A carboxylate gives up its water reluctantly, and this site on a zinc-dependent peptidase from Xanthomonadales is crowded with them, interspersed with nonpolar patches. A binder has to cover that mixed surface while paying for the water it displaces.

Here a nanobody's mutants are each ranked against the incumbent, the best design up to that point. All structures and changes in binding come from computer prediction, with nothing measured at the bench.

Target sequence: MFSLLRRLGDALRPRPEPISDERWQAVVTACALLQPLDAPQSQRLREFCARFLADKQFVALAGAELSAQRCLLIAAQACLPVLELDYDYLRGWYQVLVYPDEFHMRNEHHDEETGVVTDVEDSRIGEAWDYGPLVLSWADIEHDLADPHSGYNVIIHEIAHKLDMRCGAANGIPPLPPGLPRSEWKRTFQQAYEAHQAAVDAGEEALLDADAAESPDEFFAHAAEAWFSNPALVAAAMPAVAELLRRLFRPGRDPASA

Starting nanobody: QVQLVESGGGLVQPGGSLRLSCAASGFPLSVWDMNWVRQPPGKGLEWVSDIRKDGDYTTYADSVEGRFTIIRDNDKKMVYLQMTSLKTEDTAVYYCARGSRYKIFRLILEGKVYEGQGTQVTVSS

This is the structural model for those sequences.
């Protein structure tokens, strides 16, 4: 990547349009995950959202309705995992594709309706610069908004994959801040992943879906969405994983008061 | 070894009925969401239906809702697709697949490989 040219482009980019107090309060009211943020965190998230809306092209597909409110709801949840990290972890991809529901998501619809995302080979070419759009079903988003502590959040799940890819390989290791050892992360997540695989193979009930047993990157994505949705449930079931997720996503919070 | 073996396809007239079967082995079916997907001639995969691991929640593509019913039998390790009022547009190779509906949609969008041989359904007068 030509980082100097990117930095020059960033310096020349127009500043994002601010989000009004009225629009922001409506999003906070509609999204329970934003309500625990303190005032500095909420203001920083709002600024990240303004940047996200300026940086990403939102595309409504297959008759989806995509209002300014819906775009902001998506942006807020997409920016939430990077709030204490770096907004630049959301760079490298440019589109948010929104379908009305999962029934209308087809490879052929993808190619015909947008012309931007055509097939798997085109996505691989984009991986040198852009490893594909964020593809979302509004029905899933709406379900998650209505049941915010369920352990599910499709937007955060997909953002976790984007973070995982930042380090070159989808292996369940996101970019880690200084002071969070890579070896501790790797050992802890590997142990939890293997325990989850064993529970699934034995037919036992587990906190995370069976899909989380397919690969370490799916395990990370499922653990991250569950942690944002219901961190107490993750702490009860996988306390070591929950602590690492806290240190990654919310490092300034007292573990004893969590 | 994880295996999904589809059967029950065939040639049927429009308006007819078929029941597809998926025999699952090598994994405990009871903890997996299960899906039917299909590939019409000359087209990519499309999702048809899912049934969640709890068995009480099913969803269907608009094109088949009201005509198809997905059923699971965890004790027998079977998933079924009961198809009625068949149309020529239902002509496809049908596959069953394990995993959440969300994961299946990602695989379809990415053009990933389907698992298994599938079973051919041909609706023709």
């Amino acid at each position: 990547m030509f980082s100097l040219l990117r930095r020059l482009g960033d310096a020349l980019r127009p500043r994002p349009e601010p989000i009004s107090d009225e629009r922001w309060q409506a999003v906070v009211t509609a999204c329970a995950l934003l309500q625990p943020l303190d005032a500095p965190q909420s203001q920083r998230l709002r600024e990240f959202c303004a940047r996200f809306l300026a940086d990403k092209q939102f595309v409504a597909l297959a008759g989806a309705e995509l209002s300014a409110q819906r775009c902001l709801l998506i942006a807020a949840q997409a920016c939430l995992p990077v709030l204490e990290l770096d907004y630049d972890y959301l760079r490298g991809w440019y589109q948010v594709l929104v379908y009305p529901d999962e029934f209308h998501m087809r490879n052929e619809h993808h190619d015909e309706e947008t012309g931007v995302v055509t097939d798997v080979e085109d996505s691989r070419i984009g991986e040198a610069w852009d490893y594909g759009p964020l593809v979302l079903s509004w029905a899933d988003i709406e379900h998650d908004l209505a049941d915010p502590h369920s352990g599910y959040n499709v937007i955060i799940h997909e953002i976790a994959h984007k973070l995982d890819m930042r380090c070159g390989a989808a292996n369940g290791i996101p970019p880690l801040p200084p002071g969070l050892p890579r070896s501790e992360w790797k050992r802890t997540f590997q142990q939890a992943y293997e325990a989850h695989q064993a529970a699934v193979d034995a037919g036992e009930e587990a906190l995370l879906d069976a899909d989380a047993a397919e690969s370490p990157d799916e395990f990370f994505a499922h653990a991250a969405e569950a942690w944002f949705s219901n961190p107490a449930l993750v702490a009860a079931a996988m306390p070591a994983v929950a602590e690492l997720l806290r240190r990654l996503f919310r490092p300034g919070r007292d573990p004893a008061s969590a | 070894q994880v295996q999904l073996v589809e059967s029950g396809g065939g040639l049927v007239q429009p308006g007819g009925s078929l029941r597809l079967s998926c025999a699952a082995s090598g994994f405990p079916l009871s903890v997996w969401d299960m899906n039917w997907v299909r590939q019409p001639p000359g087209k990519g995969l499309e999702w048809v239906s899912d049934i969640r691991k709890d068995g009480d929640y099913t969803t269907y593509a608009d094109s088949v809702e009201g005509r198809f019913t997905i059923i699971r039998d965890n004790d027998k390790k079977m998933v079924y697709l009961q198809m009625t009022s068949l149309k020529t547009e239902d002509t496809a190779v049908y596959y069953c697949a394990r995993g959440s509906r969300y994961k299946i949609f990602r695989l379809i969008l990415e053009g990933k490989v389907y698992e298994g041989q599938g079973t051919q359904v041909t609706v023709s007068s």

Residues are numbered sequentially along each chain, without an antibody numbering scheme. Replacements are always in the binder, and the residues they contact are the target's.

## Mutant 1: F105->R, L109->F

Binder F105 rests against target E102 and M105, and L109 against M105 and V135. In the prediction, the pair of replacements seems to help binding, and both carry forward.

R105 keeps the old packing and adds salt bridges to E102, D140 and E158, while F109 meets Y99 and V135. The pose shifts, moving binder Y102 from target E158 to H222 and E225. Placing a cation among three acids is a plausible benefit, though neither replacement is tested alone.

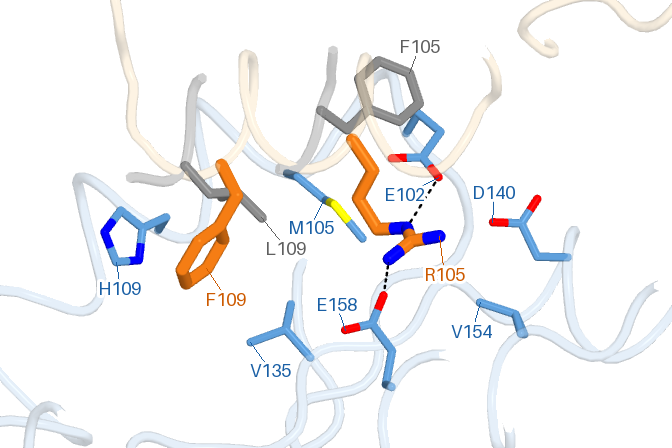
F105->R and L109->F near target E102, M105, V135, D140 and E158, with old side chains gray, new ones orange and target residues blue. Throughout, dashed lines are the polar contacts of just the one model drawn; the text follows the consensus of the predictions, so the two can differ.

## Mutant 2: F109->I, G111->L

F109 lies against target Y99 and V135, while G111 grazes target R106. Taken together, the replacements appear to strongly disfavor predicted binding.

No reliable pose emerges, so contacts cannot explain the loss.

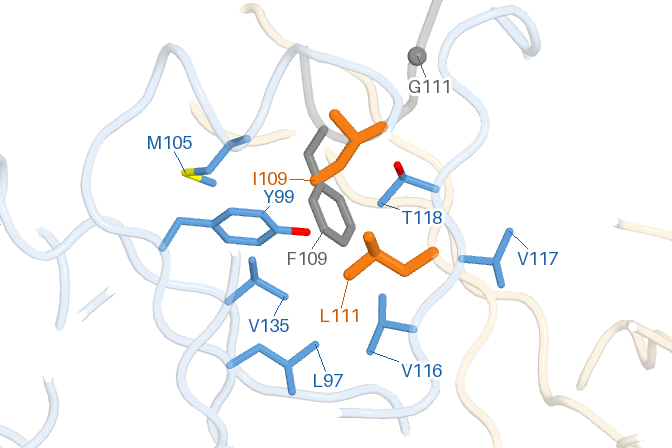
F109->I and G111->L, with target Y99, M105 and V135.

## Mutant 3: D33->K, G99->Y, R105->Y

D33 sits near the like-charged target D209, G99 skims D211, and R105 holds its three salt bridges. Compared with the incumbent, this mutant produces much looser modelled binding.

Its placement is uncertain. Lost charge at 105 or crowding at 99 could outweigh any relief of repulsion at 33.

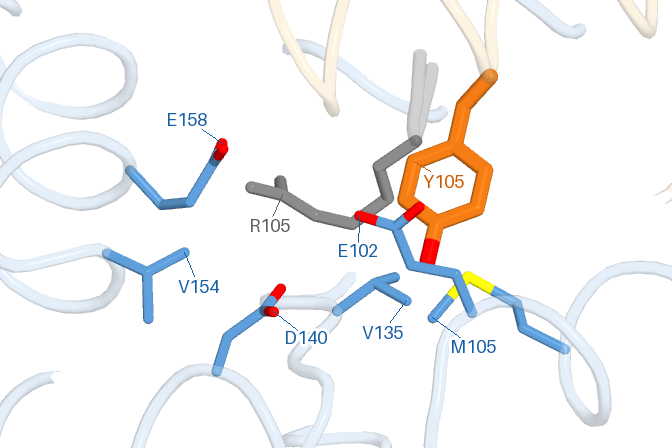
R105->Y, with target E102, D140 and E158.

## Mutant 4: P28->A, K103->F, F109->E

P28 contacts target D201 and G203, K103 pairs with E214, and F109 covers Y99 and V135. The predicted advantage goes to the incumbent.

In a shifted pose, A28 makes only glancing contact, binder F103 has no stable partner, and E109 lands near target E158. Losing a salt bridge while bringing two acids together probably contributes.

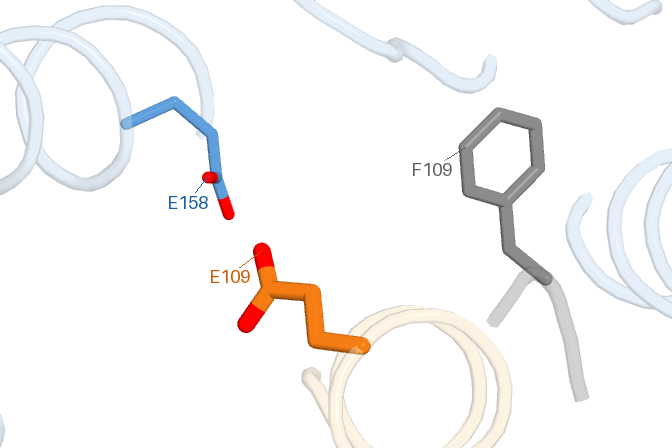
F109->E beside target E158, with the old binder overlaid on the new pose.

## Mutant 5: R105->L, I108->M

R105 bridges target E102, D140 and E158, while I108 brushes target E102, M105 and R106. The mutant is expected to fall short of the incumbent in binding.

L105 nestles against M105, V135, L136 and S137, and M108 remains peripheral. The new packing apparently does not repay the lost salt bridges.

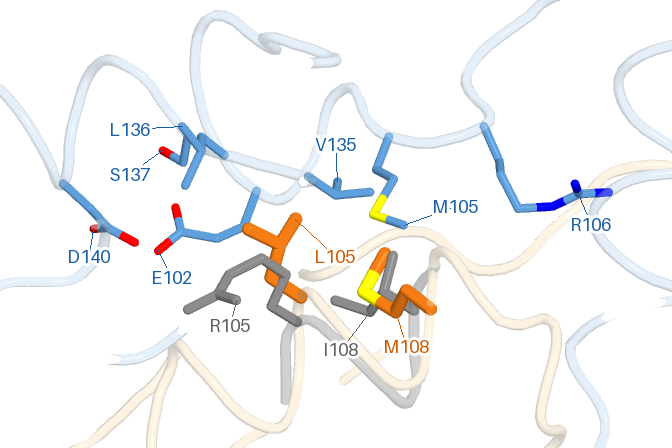
R105->L and I108->M, with target E102, M105, V135, L136 and S137.

## Mutant 6: W32->Y, R105->L

W32 spreads across target V200, A210, D211 and E214, and R105 engages its acid cluster. Predicted affinity comes out far behind the incumbent's.

There is no dependable pose. Since R105->L also appears in the milder loss of mutant 5, tryptophan's broad ring may matter, although the two mutants also differ at 108.

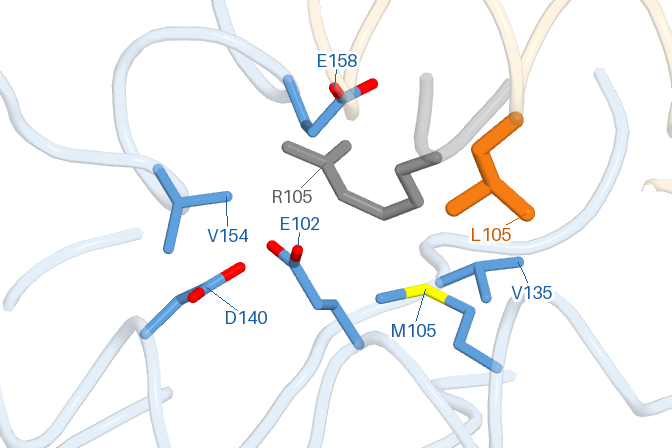
R105->L, with target E102, M105, D140 and E158.

## Mutant 7: K103->H, R106->Y

K103 forms a salt bridge with target E214, while binder R106 lightly touches E158, H161 and E218. These replacements seem to hurt computed binding badly.

H103 leans on D211 instead, Y106 finds no lasting contact, and binder Y102 loses target H222 and E225. Removing two cations likely suits this acidic surface poorly, histidine being mostly neutral.

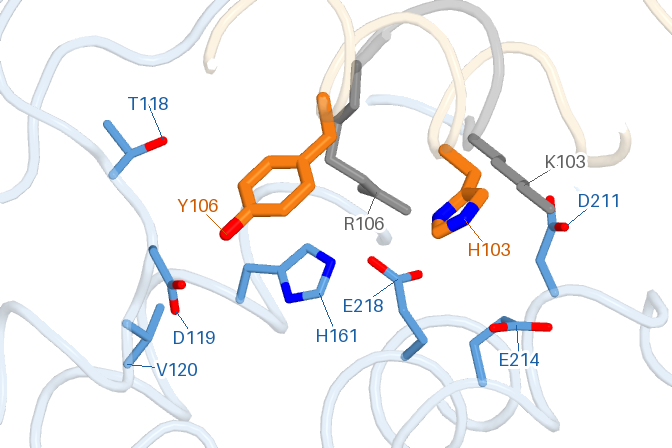
K103->H and R106->Y, with target H161, D211, E214 and E218.

## Mutant 8: P28->D, W32->V, R106->K

P28 meets target D201 and G203, W32 covers the patch around V200 and A210, and binder R106 skims E158, H161 and E218. As a set, the replacements appear to heavily disfavor modelled binding.

The binder cannot be placed with confidence. An acid beside D201 and a much smaller side chain at 32 are both suspects.

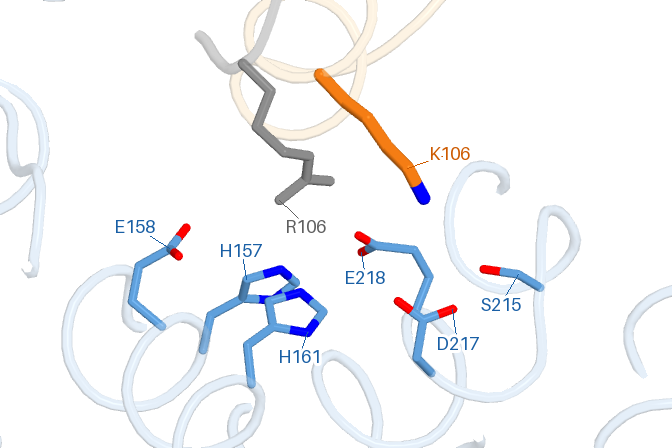
R106->K, with target E158, H161 and E218.

## Mutant 9: Y57->T, S100->N

Y57 rests on target H143 and hydrogen-bonds to it, while S100 hydrogen-bonds to D211. Against the incumbent, the pair produces tighter predicted binding, and both are kept.

T57 lets go of the target. N100 retains the backbone bond to D211, packs against it and adds hydrogen bonds to D209 and H222, while binder K53 gains a salt bridge to D209. The amide's longer reach may more than offset losing H143.

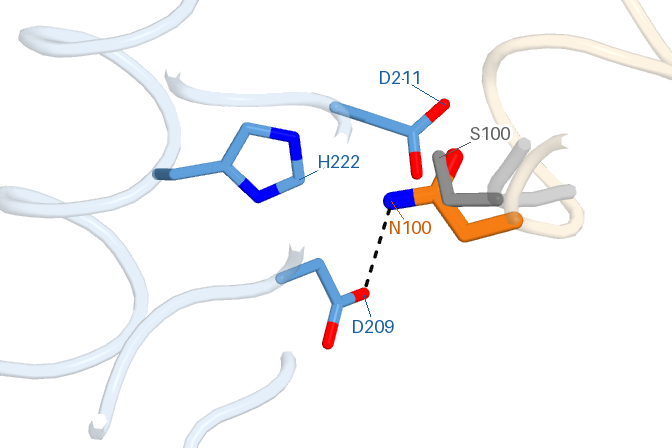
S100->N, with target D209, D211 and H222.

## Mutant 10: G99->D, F109->H

G99 grazes target D211, while F109 now touches V135 and makes a backbone hydrogen bond to target R106. The mutant is expected to bind far less well than the incumbent.

No trustworthy pose results. Repulsion between D99 and D211 is conceivable, as is a poor match between polar histidine and V135.

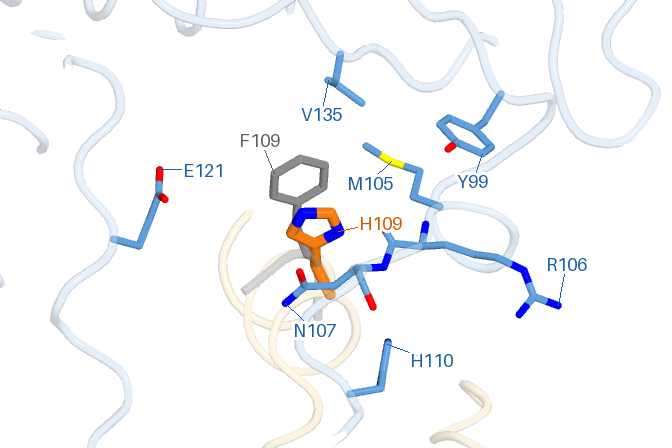
F109->H, with target M105, R106 and V135.

## Mutant 11: Y102->L, K103->N

Y102 fits among target V154, H157, H222 and E225, hydrogen-bonding to E225 and the V154 backbone. K103 pairs with E214. The computed advantage lies with the incumbent, by a wide margin.

The pose shifts, and L102 keeps only V154. N103 hydrogen-bonds to D211 and H222, which probably cannot make up for the missing ring, hydroxyl and charge.

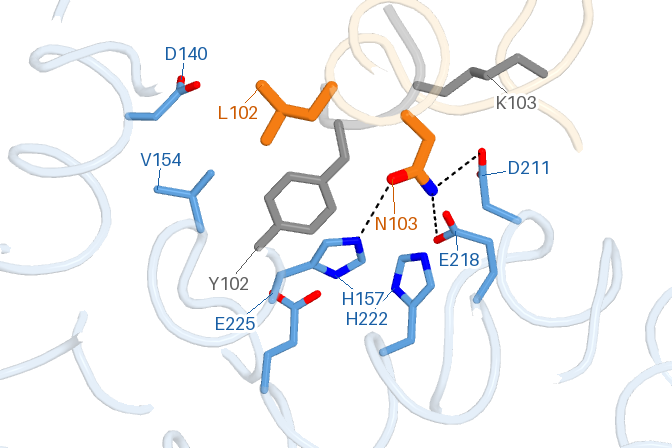
Y102->L and K103->N, with target V154, H157, D211, H222 and E225.

## Mutant 12: I108->N, G111->E

I108 now packs against target E102, M105 and R106, while G111 has no regular partner. Modelled affinity comes out far behind.

The binder shifts, leaving N108 just brushing E214 and E111 unengaged. Lost nonpolar packing and an extra acid may both count against it.

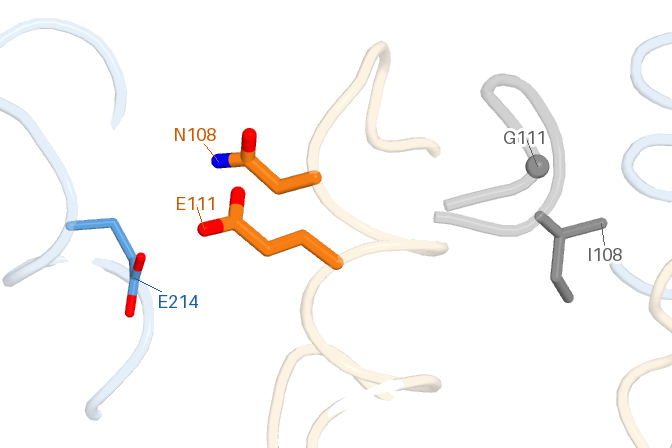
I108->N and G111->E with target E214, the old binder overlaid on the new pose.

## Mutant 13: S30->N, R52->N, F109->L

S30 skims target G203, and R52 skims Y152. F109 contacts V135 and has a backbone bond to target R106. The trio seems to help predicted binding and becomes the incumbent.

N30 hydrogen-bonds to the G203 backbone, and N52 makes no stable contact. L109, the starting residue again, keeps V135 and moves the backbone bond to N107. Binder R105 regains a lapsed salt bridge to E102, while K53 loses D209. The new polar contacts may help, but no replacement can be credited alone.

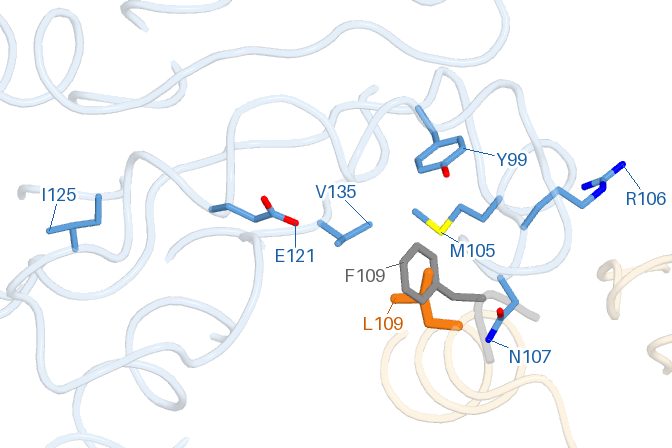
F109->L, with target R106, N107 and V135.

## Mutant 14: P28->T, G99->A, R101->L

P28 lies on target D201 and G203, G99 grazes D211, and R101 forms salt bridges with D140 and D144. Together, the replacements appear to sharply disfavor computed binding.

The binder adopts a different pose, with T28 bonded to the D201 backbone, A99 unengaged and L101 against target E102, M105 and R106. Losing the arginine anchor plausibly drives the move.

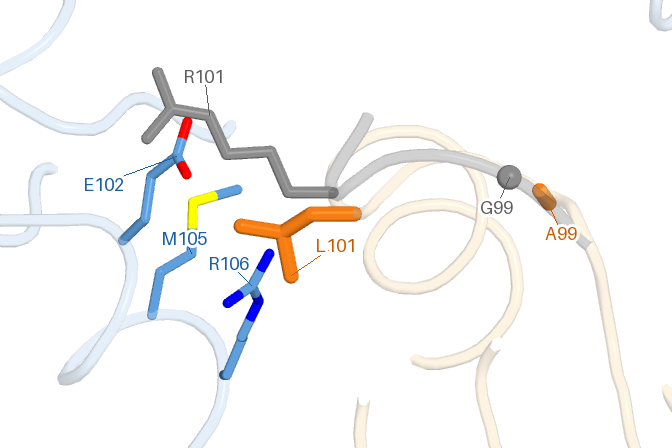
R101->L and G99->A with target E102, M105 and R106, the old binder overlaid on the new pose.

## Mutant 15: P28->A, R105->S

P28 touches target D201 and G203, while R105 bridges E102 and D140 and lies along M105. This pair produces much looser predicted binding than the incumbent.

Both small side chains make only faint contact, and the pose shifts. Serine presumably lacks the reach and charge these acids call for.

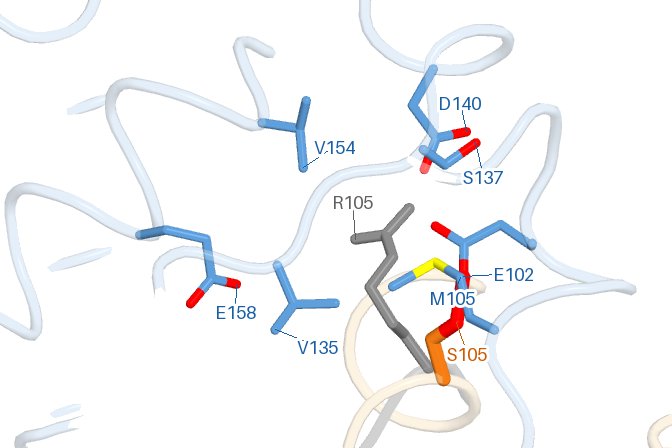
R105->S, with target E102, M105 and D140.

## Mutant 16: P28->A, N100->S, K103->F

P28 sits against target D201 and G203, N100 bonds to D209, D211 and H222, and K103 pairs with E214. The incumbent holds a large predicted advantage.

In a shifted pose, A28 scarcely reaches the target, S100 holds only D211, and binder F103 has no steady partner. The thinner polar network is a likely cause.

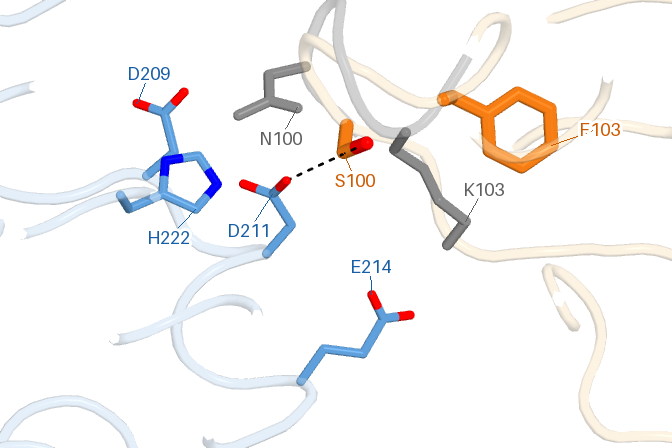
N100->S and K103->F, with target D209, D211, E214 and H222.

## The best design

Mutant 13 ranks best overall, with predicted binding far better than the start's. Its net replacements are S30->N, R52->N, Y57->T, S100->N and F105->R.

Final sequence: QVQLVESGGGLVQPGGSLRLSCAASGFPLNVWDMNWVRQPPGKGLEWVSDINKDGDTTTYADSVEGRFTIIRDNDKKMVYLQMTSLKTEDTAVYYCARGNRYKIRRLILEGKVYEGQGTQVTVSS

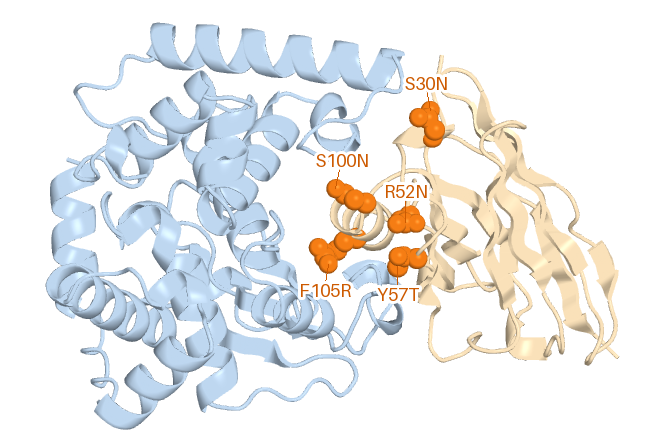
The whole final complex, with the target pale blue, the binder pale orange and side chains that differ from the start as orange spheres.

## What the target wants

Because replacements always come in groups, preferences at single positions are inferences. The predictions favor a cationic binder loop matched to the target's acids: R98 and K103 to E214, R101 to D140 and D144, R105 to E102 and D140, and binder R106 to E218. They also favor an amide at 100 to reach D209, D211 and H222, and a tyrosine at 102 to pack among V154, H157 and H222 and bond to E225.

Around these, they favor nonpolar packing from binder P28, W32, I108 and a leucine or phenylalanine at 109, with W47 on target F103. They disfavor combinations that strip the loop's positive charges, add acids at 28, 99, 109 or 111, shrink the aromatics at 32 and 102, or replace the glycines at 99 and 111.